Student: The target is a bacterial plasmid stabilization protein: MGKYKIEFSKPAVKDYMKLPKDYKVLVDLALLKLSEGLPVDIKPLRGEKDIYRLRVGRYRILFLIIEDTLVITKIGPRGDVYK

The starting binder is a nanobody: QVQLVESGGGSVQAGGSLRLSCAASGVTSIIRLMGWFRQAPGKQREFVAAISYEGGYTYYADSVKGRFTITRDNAKNTMYLQMDSLKPEDTAVYYCNAFIFTSSGRLTSYWGQGTQVTVSS

Structure prediction before any mutation:
Amino acid sequence: MGKYKIEFSKPAVKDYMKLPKDYKVLVDLALLKLSEGLPVDIKPLRGEKDIYRLRVGRYRILFLIIEDTLVITKIGPRGDVYK
Amino acid sequence: QVQLVESGGGSVQAGGSLRLSCAASGVTSIIRLMGWFRQAPGKQREFVAAISYEGGYTYYADSVKGRFTITRDNAKNTMYLQMDSLKPEDTAVYYCNAFIFTSSGRLTSYWGQGTQVTVSS
């Protein structure tokens, strides 16, 4: 029923587990909506073909879209995610 | 296997109430969220409400805020949606969802089969 599968890189799992409890919940809901093709705050990453960022408050989630899979590569505060 | 079974749907007049239930079974991984989505004929599925397993946080679509209440019974892995002040616009098939995180780094959605809610004017 979902449009996309979600997988995390190993570094992204660590990022996710370190999230504050209230943000972890907001990230979960945003990822669920994204995987179902529902409206969320995403933008393409400049200069990249299949890389996107999802905004959840002060956090950004970087992901790749590979066929039917969203691969989460990094989660961090806005200032850190550009590095 | 994870199975979600919805119940409590039916027909009711505008202004009435219904209570939906969703029982989850076969869960061996961490449930992050459970939630309700709905789909009316010819429309996209839309989010209705969600409740987190960690901390019991609730979130509602603006269209149902103040009228619907989501709760859960952790001992039974069962989620409820109390729907009050129902409107004809609430007519839809209601699907429960479980969003589950595995140790392999996957988030997986599981869906129930849906329960019809019909609200007559």
């Amino acid at each position: 029923m979902g449009k996309y599968k979600i997988e995390f890189s190993k570094p992204a799992v660590k990022d996710y587990m370190k999230l504050p409890k209230d943000y972890k919940v907001l990230v979960d809901l945003a990822l669920l909506k994204l995987s179902e093709g529902l409206p969320v705050d995403i933008k393409p990453l400049r200069g990249e073909k299949d890389i996107y960022r999802l905004r959840v408050g002060r956090y950004r989630i970087l992901f790749l879209i590979i066929e039917d899979t969203l691969v989460i590569t990094k989660i961090g505060p806005r200032g850190d995610v550009y590095k | 296997q994870v199975q979600l079974v919805e119940s409590g749907g039916g027909s009711v007049q505008a202004g009435g109430s219904l209570r939906l239930s969703c029982a989850a079974s076969g869960v061996t991984s961490i449930i992050r969220l459970m939630g309700w989505f709905r789909q009316a004929p010819g429309k996209q599925r839309e989010f209705v409400a969600a409740i987190s397993y960690e901390g019991g946080y609730t979130y509602y679509a603006d269209s149902v805020k103040g009228r619907f209440t989501i709760t859960r019974d952790n001992a039974k892995n069962t989620m409820y949606l109390q729907m009050d002040s129902l409107k004809p616009e609430d007519t839809a098939v209601y699907y429960c969802n479980a969003f589950i995180f595995t140790s392999s780094g996957r988030l997986t959605s599981y869906w129930g089969q849906g329960t019809q809610v019909t609200v007559s004017s």

How does it sit on the target?

Tutor: Every structure and outcome here is predicted by a model, and none is measured. Numbering runs sequentially along each chain, without an antibody scheme.

The nanobody covers a helical face bearing target Val25, Leu29 and Leu32, using its own Leu33, Phe37, Phe47 and Tyr59. Its Arg32, in CDR1, forms a salt bridge with target Asp28 and a hydrogen bond to target Tyr16. CDR3 runs along a target strand, with backbone hydrogen bonds from binder Gly105 and Leu107 to target Phe8 and Ile6, respectively. Binder Phe99, Phe101 and Leu107 meet the mostly hydrophobic surface between that strand and the helices.

Student: Each round modifies the best design so far, the parent sequence. What does R32Y do?

Tutor: Predicted binding is weaker. The tyrosine touches target Tyr16, Met17 and Lys24 and hydrogen-bonds to the lysine, but gives up arginine's bond to Tyr16 and salt bridge with Asp28. A neutral ring probably cannot make up for that charge pairing.

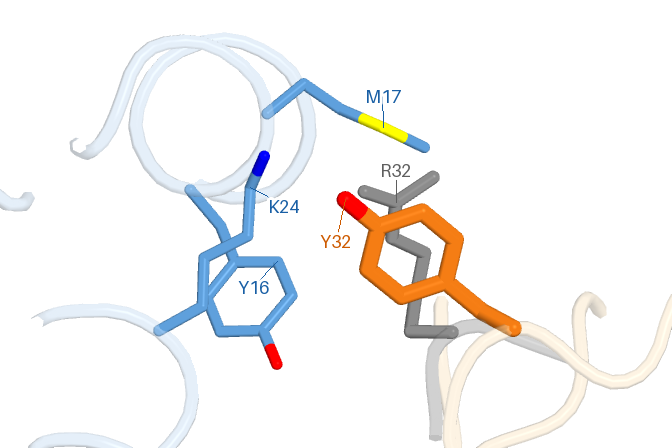
R32Y near target Tyr16, Met17 and Lys24, with the old side chain gray, the new one orange and target residues blue. Throughout, dashed lines are the polar contacts of just the one model drawn; the description keeps to bonds found in a majority of the models.

Student: What about L107A with S109N, both in CDR3?

Tutor: Predicted binding is about the same, so the parent sequence stays. Alanine keeps the backbone bond to target Ile6 but no longer reaches Phe8 or Leu31, while binder Asn109 adds a hydrogen bond to target Ser35. The two effects may cancel.

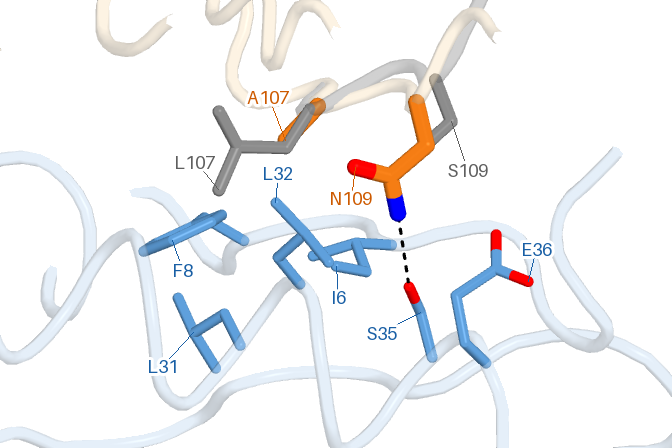
L107A and S109N beside target Ile6, Phe8, Leu31 and Ser35.

Student: And Y57Q, in CDR2?

Tutor: The calculation shows little difference, and the substitution is not kept. This position trades contact with target Val25 for Lys21, suggesting that its aromatic ring is dispensable.

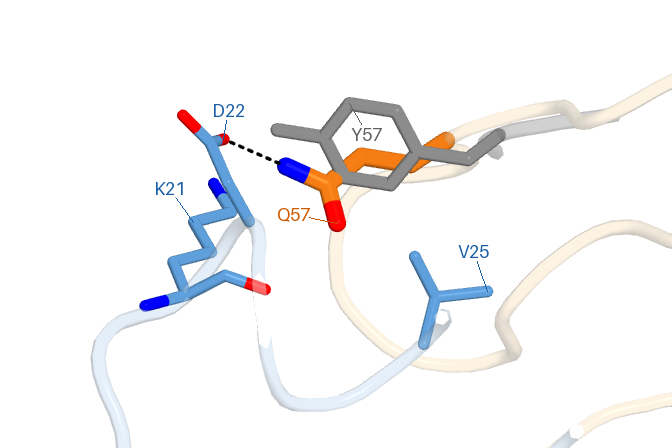
Y57Q beside target Lys21, Asp22 and Val25.

Student: How do F99K and F101W fare together?

Tutor: They bring a large predicted loss. Binder Phe99 touches target Ile6, Asp28, Leu31 and Leu32, whereas lysine retains only Leu32. The tryptophan exchanges target Met17 for Val13, and binder Leu107 loses its hydrophobic contacts. A charge in this oily patch is a plausible cause, though the substitutions are not tested separately.

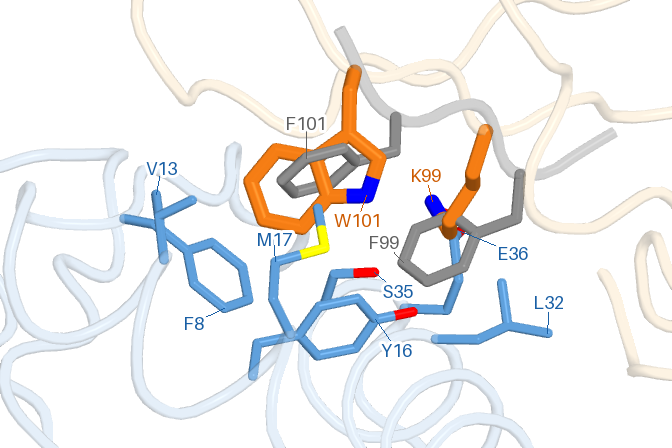
F99K and F101W among target Phe8, Val13, Tyr16 and Leu32.

Student: What does F99D do alone?

Tutor: It is predicted to diminish binding. Aspartate only grazes target Asp28 and Leu32, and binder Leu107 loses target Leu31. A short acid seems poorly suited to covering leucines, especially beside another acid.

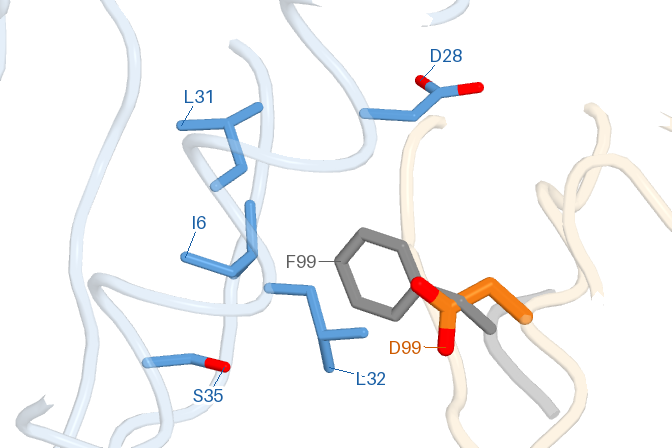
F99D near target Ile6, Asp28, Leu31 and Leu32.

Student: And F101I?

Tutor: Predicted binding hardly moves, and the parent sequence stays. The ring's contacts with target Phe8, Tyr16 and Met17 disappear, and isoleucine finds no lasting partner. Binder Ser109 gains a hydrogen bond to target Glu36, but the contacts do not clearly explain the tolerance.

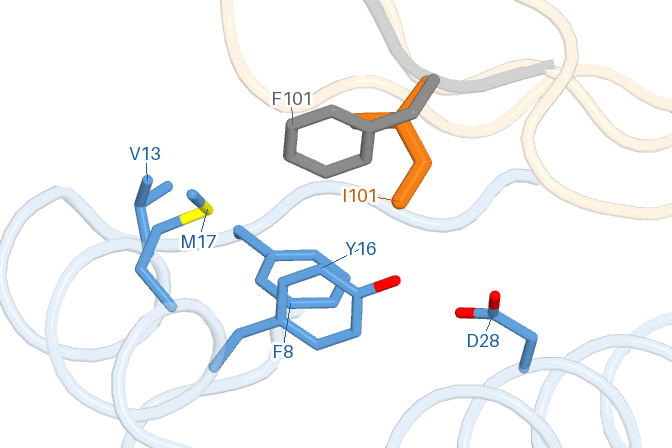
F101I near target Phe8, Val13, Tyr16 and Met17.

Student: What happens with G55L and S109N?

Tutor: Predicted binding is stronger, and both enter the parent sequence. In CDR2, Leu55 reaches target Lys21, where glycine has no stable contact. Binder Asn109 hydrogen-bonds to target Ser35 and Glu36, in a region serine only brushes. Added reach at either site could be responsible.

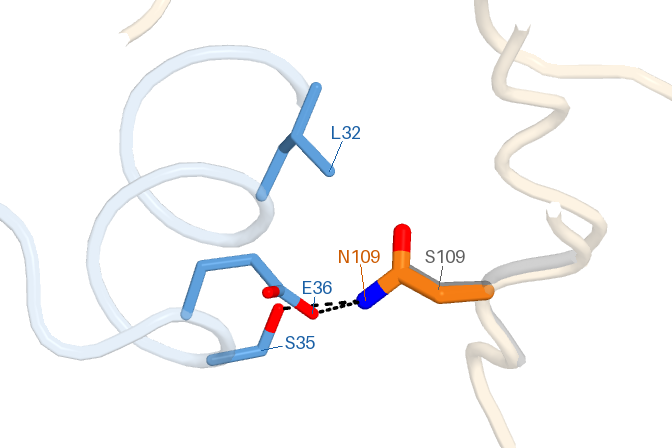
S109N beside target Leu32, Ser35 and Glu36.

Student: How about R32I, L55G, F101L and R106K?

Tutor: The calculation strongly disfavors them. Two salt bridges vanish, from binder Arg32 to target Asp28 and from binder Arg106 to target Glu7. Glycine gives up target Lys21, and the new leucine misses target Val13 and Met17. With so much lost at once, no single substitution can be blamed.

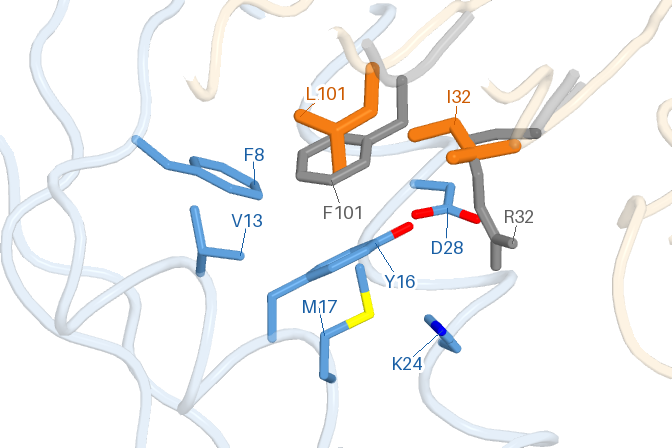
R32I and F101L among target Phe8, Tyr16, Lys24 and Asp28.

Student: What does L107F do?

Tutor: It gives a predicted gain and is carried forward. Phenylalanine preserves leucine's backbone bond and its contacts with target Ile6, Phe8 and Leu31, and also reaches Tyr16. The larger ring probably fills this hydrophobic space more completely.

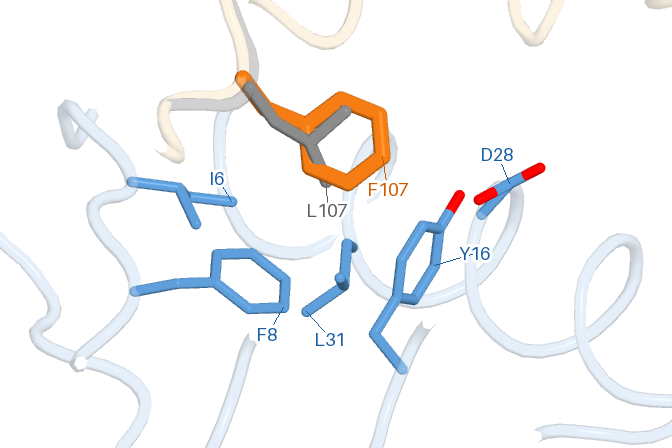
L107F among target Ile6, Phe8, Tyr16 and Leu31.

Student: And S52T, Y57F, Y59S and F101L together?

Tutor: Predicted binding is weaker. Binder Ser59 loses tyrosine's hold on target Val25 and Leu26, although it hydrogen-bonds to Lys33. Binder Phe57 picks up the two lost residues and Thr52 adds target Leu29, while binder Leu101 keeps only target Tyr16. The new contacts apparently fall short of compensating, but the cause is not isolated.

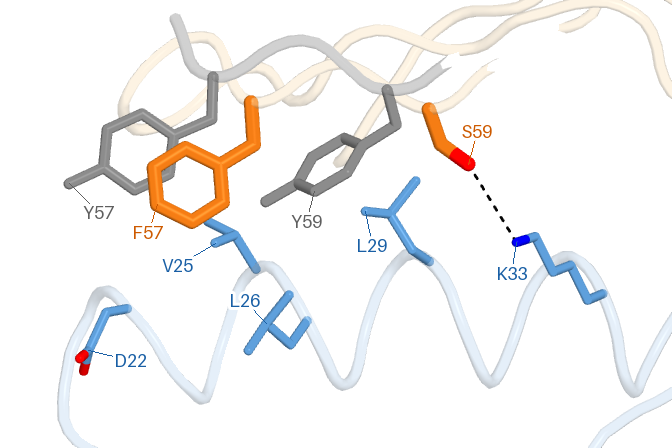
Y59S and Y57F along target Val25, Leu26, Leu29 and Lys33.

Student: What comes of S29G, Y57T, T58A and I100V?

Tutor: The set is predicted to boost binding, and all four join the parent sequence. Binder positions 29, 58 and 100 have no persistent target contact before or after, and position 57 merely shifts from skimming target Asp22 to skimming Val25. Binder Phe101 regains target Val13, but the contacts leave the gain largely unexplained.

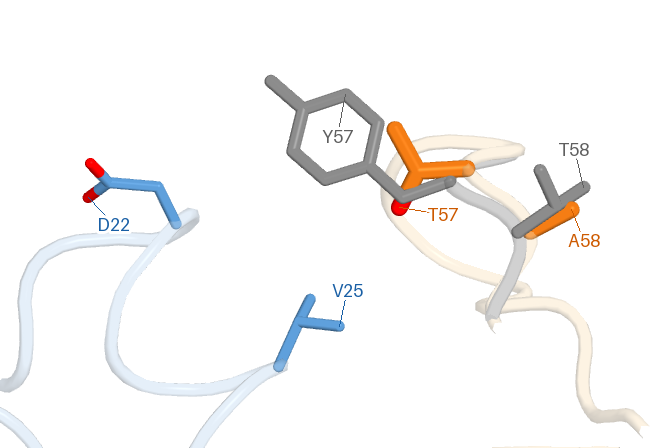
Y57T and T58A near target Asp22 and Val25.

Student: What about L33F with L55S?

Tutor: Predicted binding is much weaker. Binder Phe33 meets target Asp28, Leu29 and Leu32, just as leucine does. Serine, however, loses everything binder Leu55 touches in this parent sequence: target Lys21, Asp22 and Val25. That lost cover may matter, as may crowding by the bigger ring.

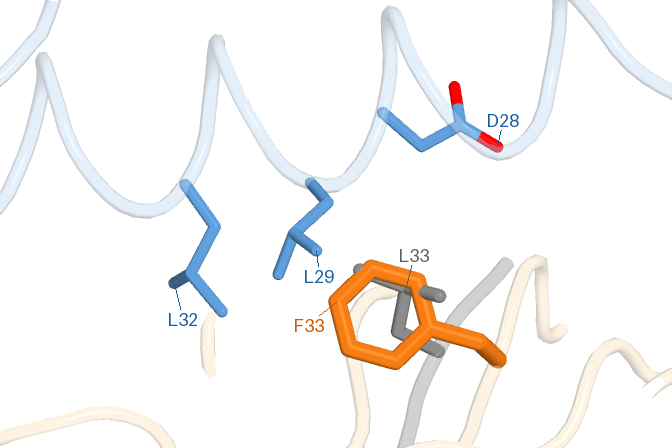
L33F beside target Asp28, Leu29 and Leu32.

Student: How does F101R fare?

Tutor: It causes a large predicted loss. Of target Phe8, Val13, Tyr16 and Met17, arginine retains only Tyr16. Since isoleucine sheds contacts without penalty in an earlier parent sequence, the likelier problem is a positive charge beside this hydrophobic patch.

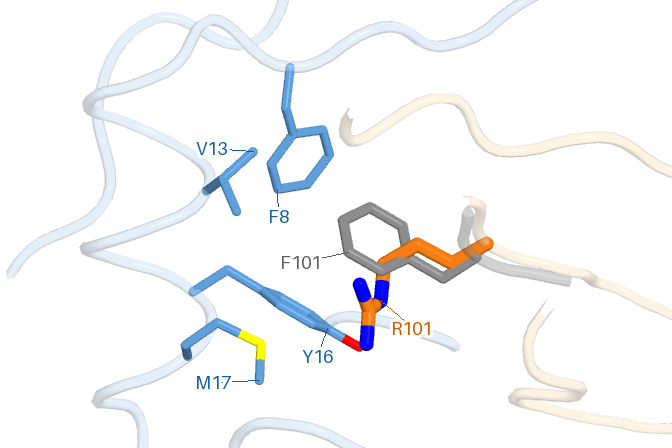
F101R near target Phe8, Val13, Tyr16 and Met17.

Student: And N97L, at the base of CDR3?

Tutor: The prediction is essentially unchanged, so binder Asn97 stays. Leucine rests against target Leu32, which asparagine scarcely reaches, but the closer contact brings no evident benefit.

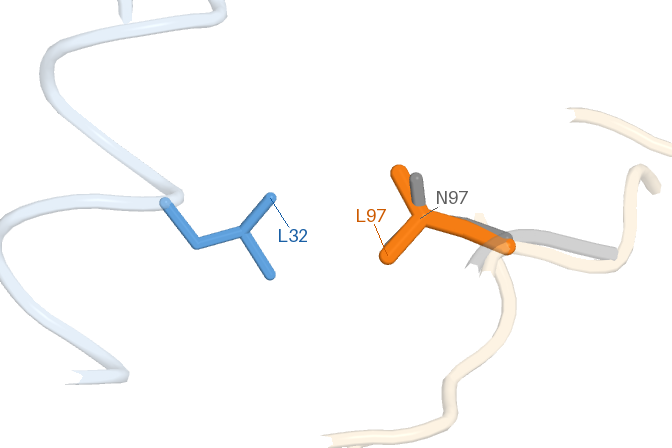
N97L beside target Leu32.

Student: What of a round with R32Y, Y59Q, G105S and R106K?

Tutor: It is predicted to diminish binding sharply. Binder Tyr32 lacks the salt bridge to target Asp28 and the hydrogen bond to Tyr16, and binder Gln59 loses target Val25. The serine keeps the backbone bond to target Phe8, and the lysine keeps the salt bridge with target Glu7. This fits the loss from R32Y alone, though the others may contribute.

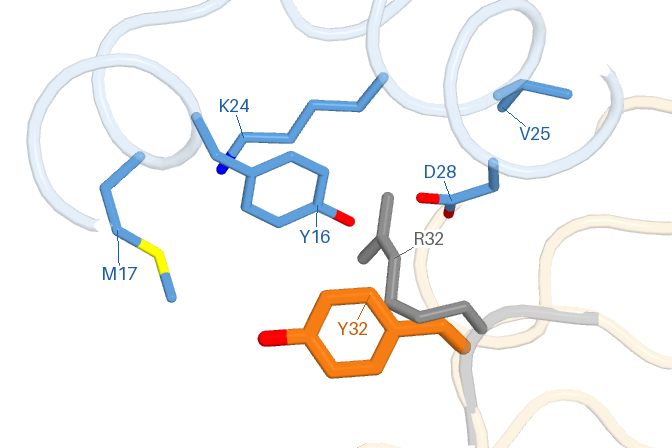
R32Y among target Tyr16, Lys24 and Asp28.

Student: How do L33M, N97L, R106Y and F107L do?

Tutor: They are heavily disfavored by the calculation. Binder Tyr106 replaces the salt bridge to target Glu7 with a hydrogen bond, and binder Leu107 falls short of target Tyr16. Target Leu32 gains contact with binder Leu97 but loses binder positions 33 and 37. Several small costs may be adding up.

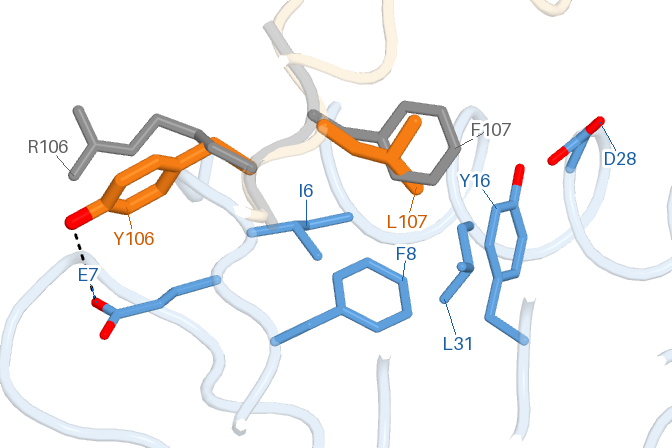
F107L and R106Y beside target Ile6, Glu7, Phe8 and Tyr16.

Student: What does F107A do?

Tutor: Predicted binding is far weaker. The backbone bond and contact with target Ile6 survive, but Phe8, Tyr16 and Leu31 are out of reach, which points to the value of side-chain bulk. Alanine's milder showing earlier is measured against leucine, with S109N alongside.

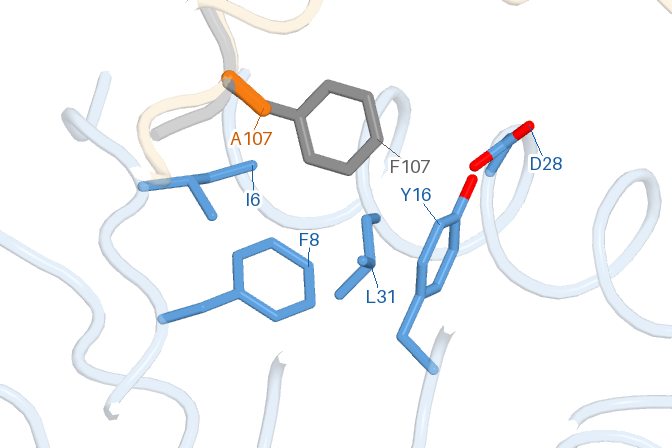
F107A among target Ile6, Phe8, Tyr16 and Leu31.

Student: And F107H?

Tutor: That is also a large predicted loss. Histidine keeps the backbone bond, but of phenylalanine's packing partners only target Phe8 remains. Its smaller, more polar ring seems a poor match for this hydrophobic space.

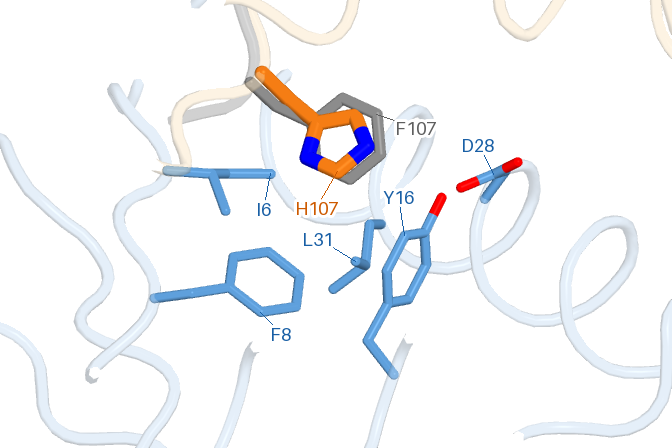
F107H near target Ile6, Phe8, Tyr16 and Leu31.

Student: What about R106K with F107L?

Tutor: Predicted binding is about level, and the parent sequence stays. Lysine touches target Glu7 without the salt bridge, and leucine loses target Tyr16 while keeping Ile6, Phe8 and Leu31. The contacts do not explain why this costs so little, and phenylalanine's earlier advantage may depend on context.

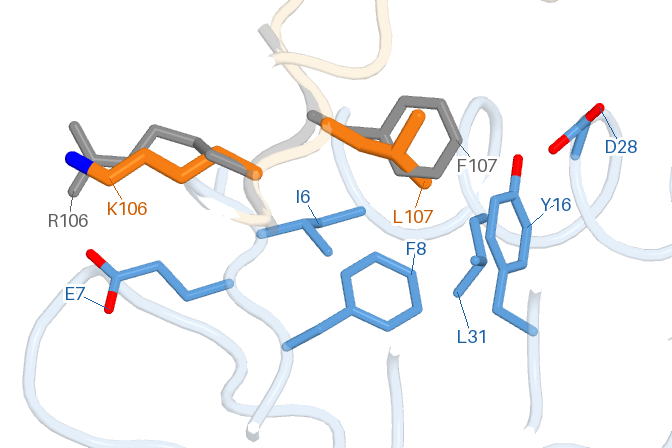
F107L and R106K beside target Ile6, Glu7, Phe8 and Tyr16.

Student: Which design is best overall?

Tutor: The one carrying S29G, G55L, Y57T, T58A, I100V, L107F and S109N. Its predicted binding is much stronger than the starting design's, and its interface is modelled with confidence.

Its sequence is: QVQLVESGGGSVQAGGSLRLSCAASGVTGIIRLMGWFRQAPGKQREFVAAISYELGTAYYADSVKGRFTITRDNAKNTMYLQMDSLKPEDTAVYYCNAFVFTSSGRFTNYWGQGTQVTVSS

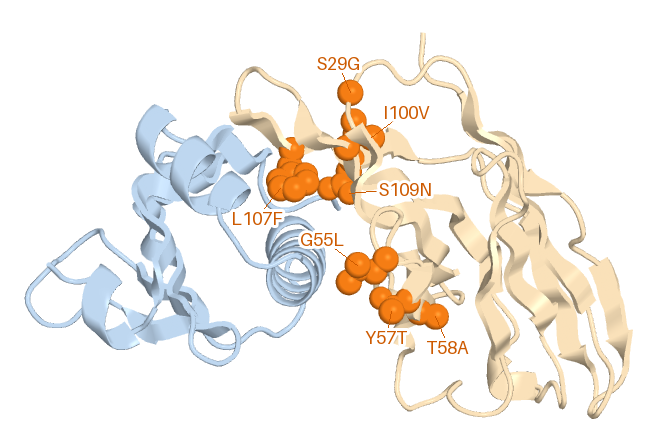
The final complex, with the target pale blue, the binder pale orange and side chains that differ from the start as orange spheres.

Student: So what does this target want from a binder?

Tutor: The predictions favor hydrophobic cover with a few well-placed polar partners. CDR3 pairs its backbone with the target strand at Ile6 and Phe8. Binder position 107 suits a large nonpolar side chain, with phenylalanine favored and leucine sometimes comparable. Binder Phe99 covers target Leu31 and Leu32, while binder Leu33, Phe37, Phe47 and Tyr59 line the helical face.

Among the polar contacts, arginine is favored at binder position 32, opposite target Asp28. Binder position 106 faces target Glu7 with arginine, and lysine can be tolerated. Binder Leu55 and Asn109 are favored as a pair, reaching target Lys21 and Ser35, whereas binder positions 57 and 97 look permissive.

The calculation disfavors putting charge at binder positions 99 or 101, placing alanine or histidine where Phe107 sits, and giving up the salt bridge made by Arg32.